# Substitution analysis of a nanobody against an Enterococcus beta-lactamase domain protein

The target is a class A beta-lactamase catalytic domain-containing protein from Enterococcus.

Target sequence: MIVEEDLVNVWQGLIETYAEQLAMGILIQDGQDILFSYQAEKLFPAASTIKLGIALYIAEHEVDTSKTVTLKTRVAGAGVLHLLTEKSTWQIAELIQLMLSVSDNTAANALIDYYGMATMQSWLHHRYPSANVQRYFMDFHSDKQNTLSAHDATRMIADIFKPKTGSNQHVYDLMKDSLANQQFREGIFASVTEKDIPQLQLYNKNGTLDGIYHDVGRIVYQERNYNFAIFTEQNTNSQPMIGQQFLQQFGAAFFVKILS

Starting nanobody, numbered sequentially along the chain: QVQLVESGGGLVQAGGSLRLSCAASGSTSGIYLMGWYRQAPGKQRDFLAVIFSNGGAFYADSVKGRFTISRDNAKNTAYLQMNSLKVEDTAVYYCAAETWSPDGPKYWGQGTQVTVSS

Here is the predicted structure of the unmutated complex.
Amino acid sequence: MIVEEDLVNVWQGLIETYAEQLAMGILIQDGQDILFSYQAEKLFPAASTIKLGIALYIAEHEVDTSKTVTLKTRVAGAGVLHLLTEKSTWQIAELIQLMLSVSDNTAANALIDYYGMATMQSWLHHRYPSANVQRYFMDFHSDKQNTLSAHDATRMIADIFKPKTGSNQHVYDLMKDSLANQQFREGIFASVTEKDIPQLQLYNKNGTLDGIYHDVGRIVYQERNYNFAIFTEQNTNSQPMIGQQFLQQFGAAFFVKILS
Amino acid sequence: QVQLVESGGGLVQAGGSLRLSCAASGSTSGIYLMGWYRQAPGKQRDFLAVIFSNGGAFYADSVKGRFTISRDNAKNTAYLQMNSLKVEDTAVYYCAAETWSPDGPKYWGQGTQVTVSS
Repeated sequence: MIVEEDLVNVWQGLIETYAEQLAMGILIQDGQDILFSYQAEKLFPAASTIKLGIALYIAEHEVDTSKTVTLKTRVAGAGVLHLLTEKSTWQIAELIQLMLSVSDNTAANALIDYYGMATMQSWLHHRYPSANVQRYFMDFHSDKQNTLSAHDATRMIADIFKPKTGSNQHVYDLMKDSLANQQFREGIFASVTEKDIPQLQLYNKNGTLDGIYHDVGRIVYQERNYNFAIFTEQNTNSQPMIGQQFLQQFGAAFFVKILS
Repeated sequence: QVQLVESGGGLVQAGGSLRLSCAASGSTSGIYLMGWYRQAPGKQRDFLAVIFSNGGAFYADSVKGRFTISRDNAKNTAYLQMNSLKVEDTAVYYCAAETWSPDGPKYWGQGTQVTVSS
């Protein structure tokens, strides 16, 4: 059994091991208490983690996710809509699901375009000061960047999982279900699977760009819950995939404690 | 570098079933998406199905309900179960895989012939 102090020492040792190779931002909550924090306010390129914010905007502003959007542009990278070309018109609910479960860039861009980037940006930045939605996904020619901190990413997860009783509850339920059906489990969750461990529930949204590896989510085990955000950005001289190695080691230590 | 080898193609009567296999070898630990495509003579390559490493599967409308994609991660193998086959399903079937590498290449198998006779 790893006691809490031993886990924090393992995580600090891991950070020291990677400090010359990675910039890191980390926040881990045990329930509502901070279990671990490292540069949690540091701003990172968000990669796909900002899709949590896009979904939160929709949950707060849309009561009818059966409304449809006709796709105007399909982009490469994560997702399946660039393959599913026989259907051009999709419900907002379907786009949220694809955006969160398979990180679909076409779905995310369609939602940004439908609601308006400037409107979404203004709401997100006001509610989550580190959050910016300033470019479309796969737009590598833009001088602008989407951003997020571990602190605000963890607040987004907490806000998604707060009990809801209003007319938008079904959107929050869809978001939770989509994060549970996440297909990208190679970061914090690489060492575990819900199929082998009764009472374990895992929710995450990853983010990946060149040299950037993030994972944000929630772990529920036997009435205990943890919210987490781990952001990494590799330094110029680092080996490829070093941030993913960090996420995997961080997560393995975490689950030794959680499952003990 | 990933190599993909399809098997299980052949001749089958309309209404019948076939199961295709695609074994991946080489640097397979980074494969997050495997899929099946087909190309009939004189036509472009058509998407059929994809499956993520966590089991999420997506299908073209033309085969939904008749074809089932599955995956055995321990064997690095994807499968396509094809039921209720029609003559228009006659094609060369290709396996594809994608890795976690940003801008990494999409890998293709050499293809396997499926011929459906009336």

All structures and outcomes described here are computed predictions, and none has been measured in the laboratory.

1. G55I, in the binder's CDR2, makes the modelled interface deteriorate sharply. The glycine only grazes target Q183, whereas isoleucine packs against target N181 and Q183. The surrounding contacts also shift: binder S53 gains hydrogen bonds to Q183, and binder P102 reaches target Y213. However, binder V50 loses target L83, binder F52 loses target F184, and the backbone of binder G56 no longer bonds to Q183. The loop may depend on a backbone shape that glycine adopts more easily than a branched residue. The starting design remains the parent.

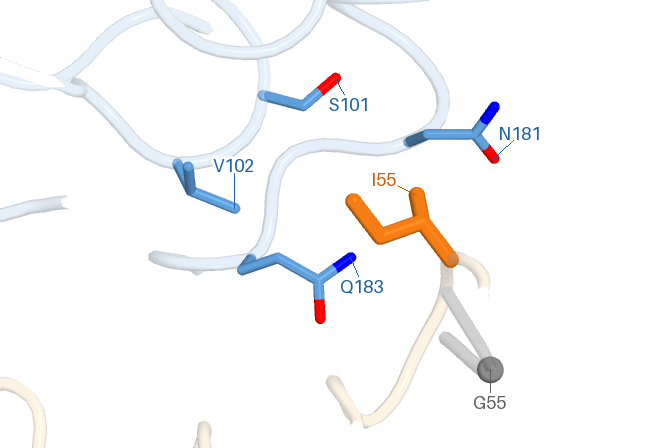
G55I near target N181 and Q183, with the earlier binder laid onto the new pose, the old residue in gray, the new one in orange and target residues in blue. In every panel, a dashed line is a polar contact in that particular model; the text goes by what most predictions agree on, which may be fewer bonds.

2. Y32R, in CDR1, outperforms the parent in silico. Both tyrosine and arginine pack against target F184, so the contacts alone do not explain the gain. Arginine can lay its flat, positively charged end against an aromatic ring, and it may also complement the nearby acidic target residue E186, although no salt bridge is seen. This variant becomes the parent.

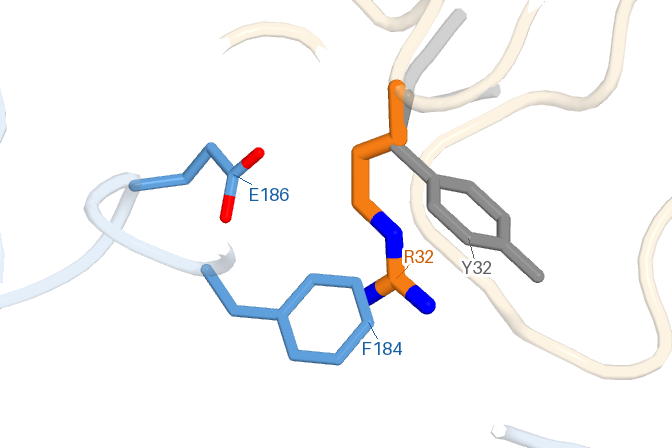
Y32R beside target F184 and E186.

3. With V50T, in CDR2, predicted binding is weaker. Threonine has nearly the shape of valine and keeps the contact with target L83, but it replaces a methyl group with a hydroxyl. A polar group probably fits poorly against a leucine side chain, which offers no hydrogen bond in return for the water displaced. V50 is retained.

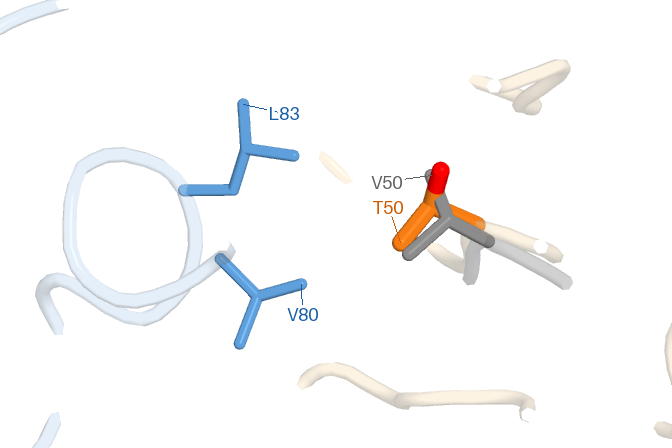
V50T beside target V80 and L83.

4. F52L, also in CDR2, is predicted to be strongly deleterious. In the parent, the phenylalanine ring touches target V80, V102, Q183 and F184, linking a hydrophobic patch to the loop that carries Q183. The leucine variant cannot be placed on the target with confidence. Hydrophobicity alone appears insufficient here, perhaps because leucine lacks the reach and flat face of the ring. The parent is unchanged.

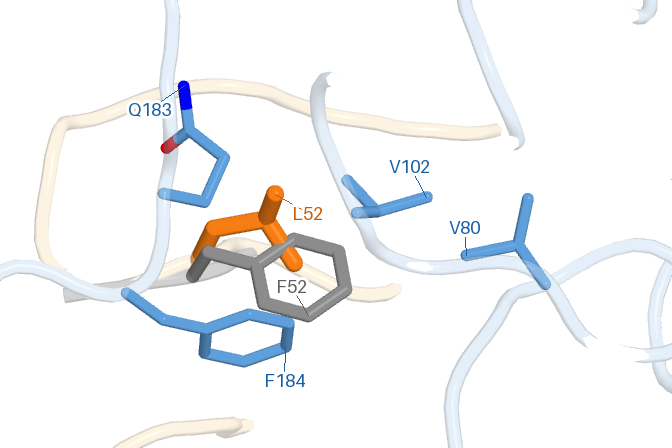
F52L with target V80, V102, Q183 and F184, the variant being laid onto the earlier design's pose.

5. N54L, in CDR2, leaves predicted binding about the same. Asparagine hydrogen-bonds to the backbone of target Q182 and rests against Q183. Leucine cannot form that bond, but it packs against both Q183 and target R185; elsewhere, binder W100 loses contact with target Y213. The added packing may offset these losses, and the bond to Q182 appears dispensable. The substitution is not adopted.

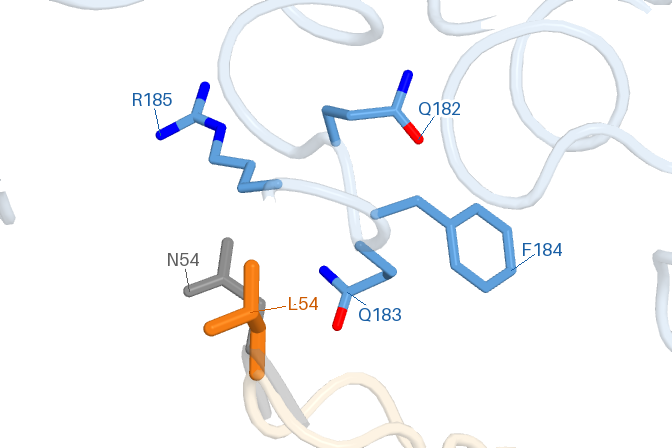
N54L alongside the target loop from Q182 to R185.

6. F58Q, in CDR2, underperforms by a wide margin in silico. The parent's phenylalanine lies on target V80, L98 and V102, and with glutamine no reliable complex is obtained. This nonpolar surface offers little to an amide, and it probably needs the broad coverage of a ring. F58 stays in place.

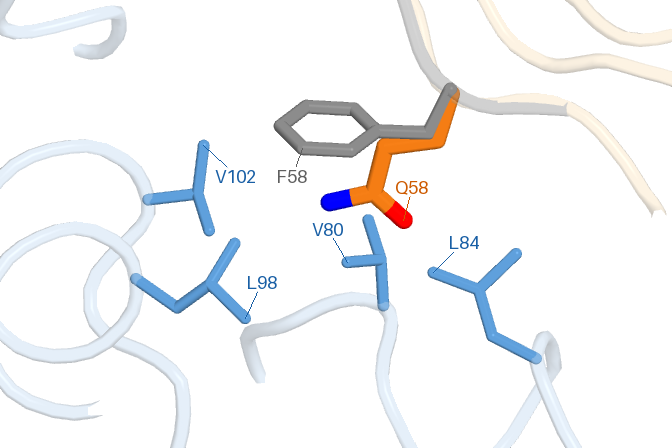
F58Q with target V80, L84, L98 and V102, shown with the variant superposed on the earlier design's pose.

7. The G55P substitution causes the modelled interface to deteriorate. Like glycine, proline makes only marginal contact with target Q183. The backbone of binder N54 gains a hydrogen bond to Q183, but binder D103 comes close to target D210, a potentially repulsive pairing of negative charges. Since isoleucine and proline both restrict the backbone and both fare worse, the flexibility of glycine is a plausible requirement. G55 is kept.

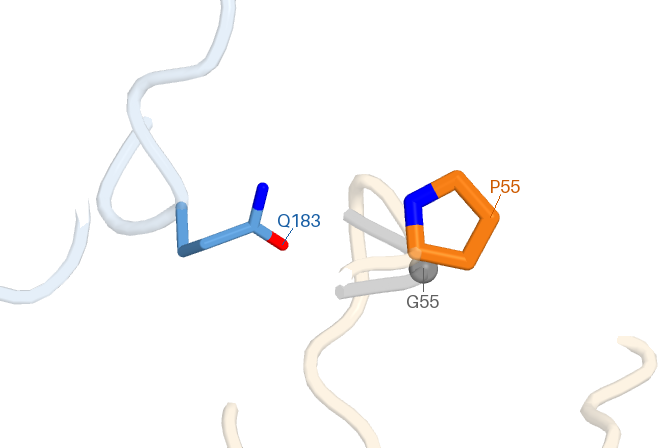
G55P next to target Q183.

8. S53G, in CDR2, is predicted to be neutral. Serine only brushes target Q183 and E186, and glycine has no persistent contact with the target. The serine side chain therefore seems to contribute little, and the parent stands.

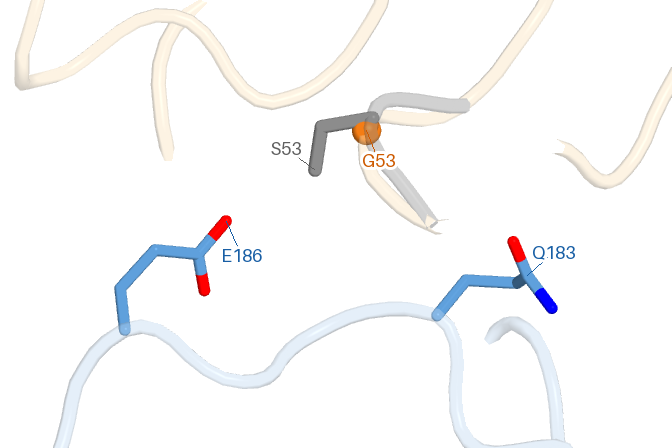
S53G near target Q183 and E186.

9. With N54Q, the modelled interface improves. Glutamine, longer by a methylene group, gives up the hydrogen bond to the backbone of target Q182 and packs against target Q183 and R185. Leucine reaches the same residues without a gain, so this packing is not the whole explanation. A long, uncharged polar side chain may simply be better suited to these polar neighbors. This variant, carrying R32 and Q54, becomes the parent.

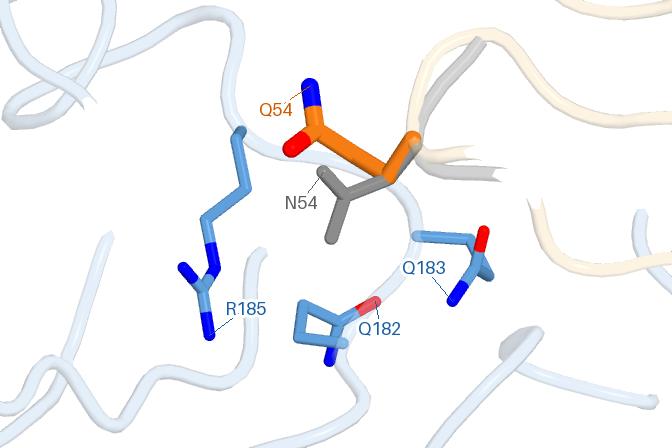
N54Q beside target Q182, Q183 and R185.

10. Q54D makes predicted binding much weaker. In place of the glutamine's packing on target Q183 and R185, the model finds no dependable binding arrangement. Aspartate might be expected to pair with R185, but a nearby opposite charge does not guarantee suitable geometry. Because the similarly sized asparagine is tolerated, charge is the likelier problem: a carboxylate is costly to shield from water and cannot donate a hydrogen bond to a backbone carbonyl. Q54 is retained.

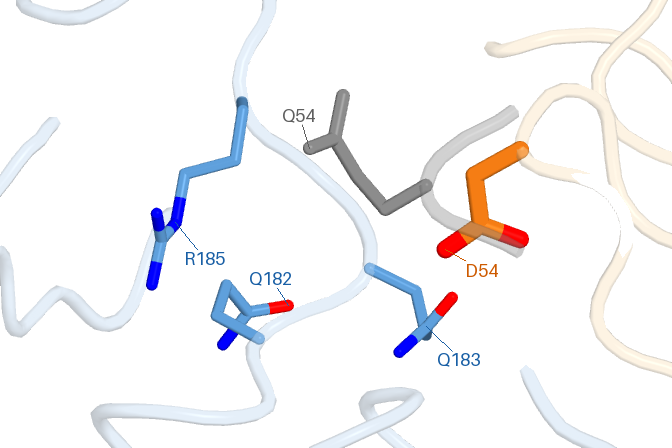
Q54D with target Q182, Q183 and R185.

11. G104Y, in CDR3, performs on a par with the parent in silico. Neither glycine nor tyrosine keeps a stable contact with the target. The large ring appears to be accommodated without finding a partner, and it is not carried forward.

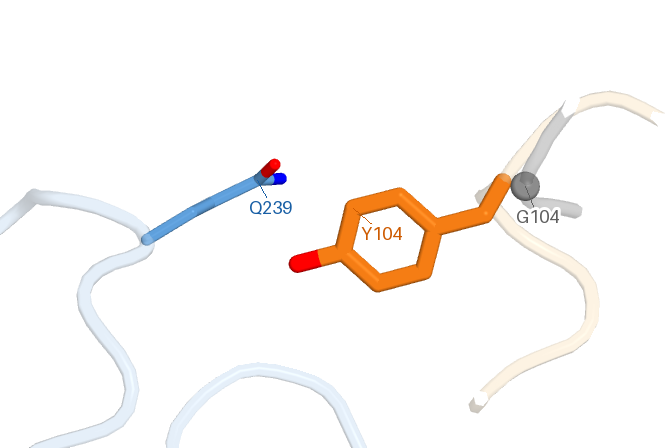
G104Y in the vicinity of target Q239.

12. For G56L, in CDR2, predicted binding is essentially unchanged. The backbone hydrogen bond to target Q183 survives, and the leucine side chain adds packing on the same residue. Binder S53 and Q54 also gain hydrogen bonds with Q183, while binder F58 loses contact with target V102. The gains around Q183 may be cancelled by poorer coverage of the hydrophobic patch. Unlike its neighbor at 55, this position tolerates a bulky replacement, but the parent keeps G56.

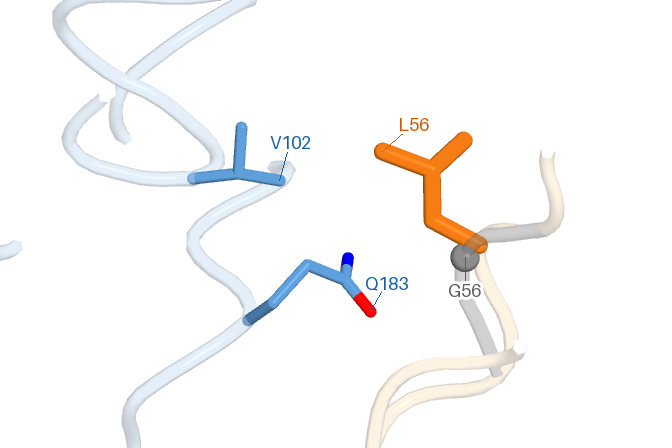
G56L beside target V102 and Q183.

13. S53N has no appreciable effect on the modelled interface. The light contact of serine with target Q183 and E186 becomes a light contact with E186 alone. Together with S53G, this suggests that position 53 is peripheral and indifferent among small or modestly sized residues. Serine remains.

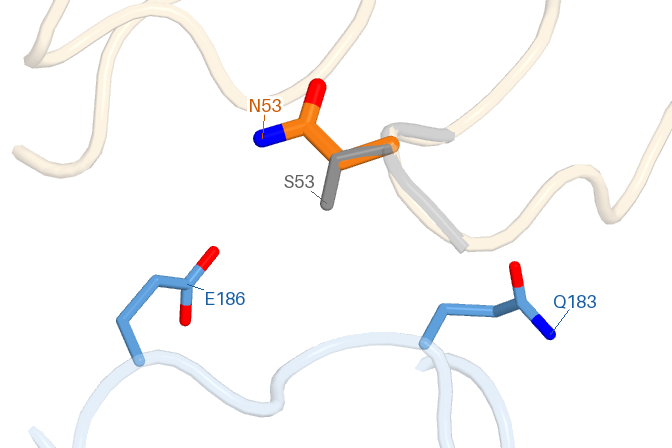
S53N near target Q183 and E186.

14. P102L, in the binder's CDR3, is predicted to be neutral. Although this proline touches target L209 in the starting design, it has no lasting contact in the current parent, and leucine establishes none. Binder W100 loses its packing on target Q244 without an evident penalty, suggesting that the interface depends little on this contact. The substitution is set aside.

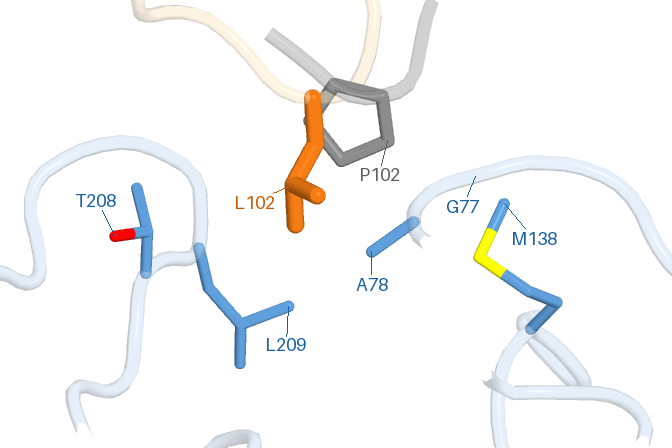
P102L with target G77, A78, M138, T208 and L209.

15. F52W underperforms severely in silico. Phenylalanine fits among target V80, V102, Q183 and F184, whereas the tryptophan variant yields no trustworthy placement. The larger ring system may crowd this site. Since the smaller leucine also fares very poorly, the position appears to require a close match of size and shape. F52 is kept.

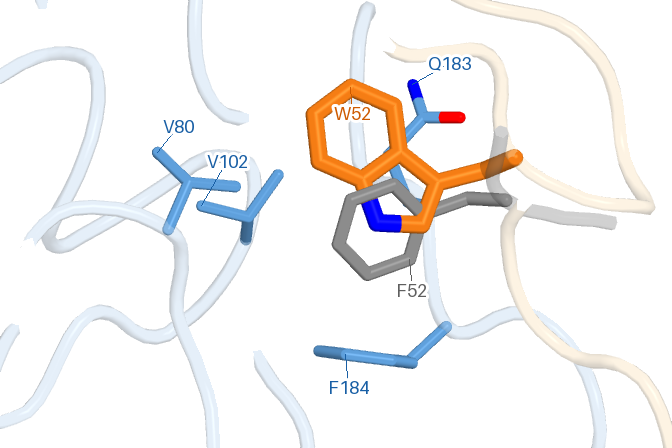
F52W with target V80, V102, Q183 and F184, the variant being overlaid on the earlier design's pose.

16. With F58M, predicted binding is far weaker. In the current parent, phenylalanine covers target V80, L84, L98 and V102, while methionine keeps only V80. Methionine is nonpolar, so polarity cannot be the common cause of this result and that of F58Q. Both side chains are narrow and flexible, and probably neither can span the patch as a rigid ring does. The parent is retained.

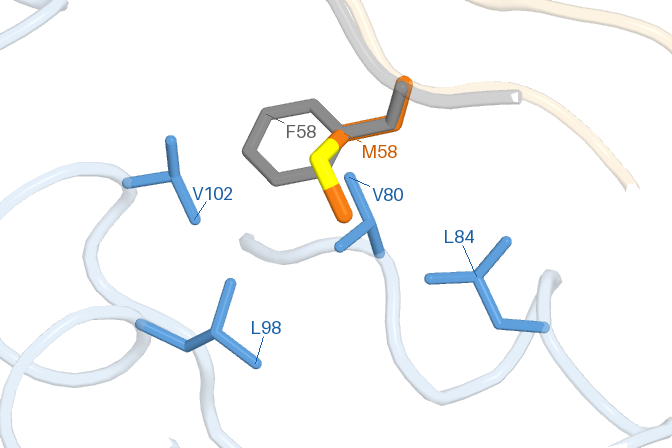
F58M with target V80, L84, L98 and V102.

The best design overall combines Y32R and N54Q. It substantially outperforms the starting nanobody in silico, and its interface is modelled with confidence.

Final sequence: QVQLVESGGGLVQAGGSLRLSCAASGSTSGIRLMGWYRQAPGKQRDFLAVIFSQGGAFYADSVKGRFTISRDNAKNTAYLQMNSLKVEDTAVYYCAAETWSPDGPKYWGQGTQVTVSS

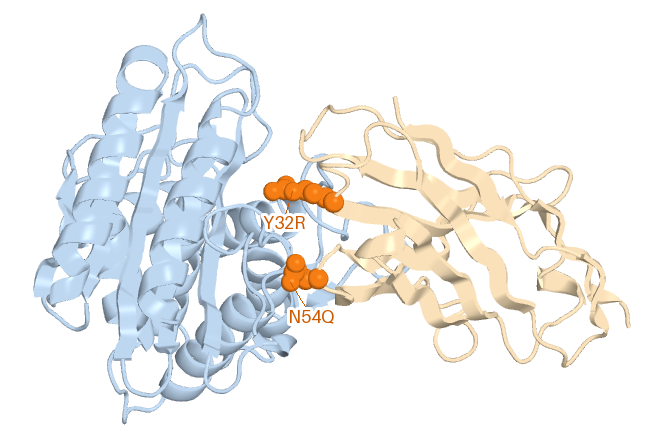
The final complex, with the target in pale blue, the binder in pale orange and the side chains that differ from the start as orange spheres.

The predictions favor a binder that covers the target's hydrophobic patch (V80, L83, L84, L98 and V102) while engaging the loop from Q183 to E186. CDR2 carries most of this interface. It does best with phenylalanine at both 52 and 58, nonpolar valine at 50 against target L83, and glycine at 55, next to the backbone hydrogen bond from position 56 to target Q183. Along the target loop, the preferred binder residues are arginine at 32, against F184, and glutamine at 54, against Q183 and R185.

Other binder contacts are present but were not probed by substitution: framework F47 packs on target L83 and L84, CDR3 W100 packs on target E186 and Q244, and framework D61 makes a backbone hydrogen bond to target E86 despite their like charges. Binder positions 53, 56, 102 and 104 accept the replacements tried without a predicted benefit. The models argue against changing the shape of either key phenylalanine, placing a hydroxyl at 50, introducing aspartate at 54 or stiffening the loop at 55, and against adding contacts at the expense of the hydrophobic packing.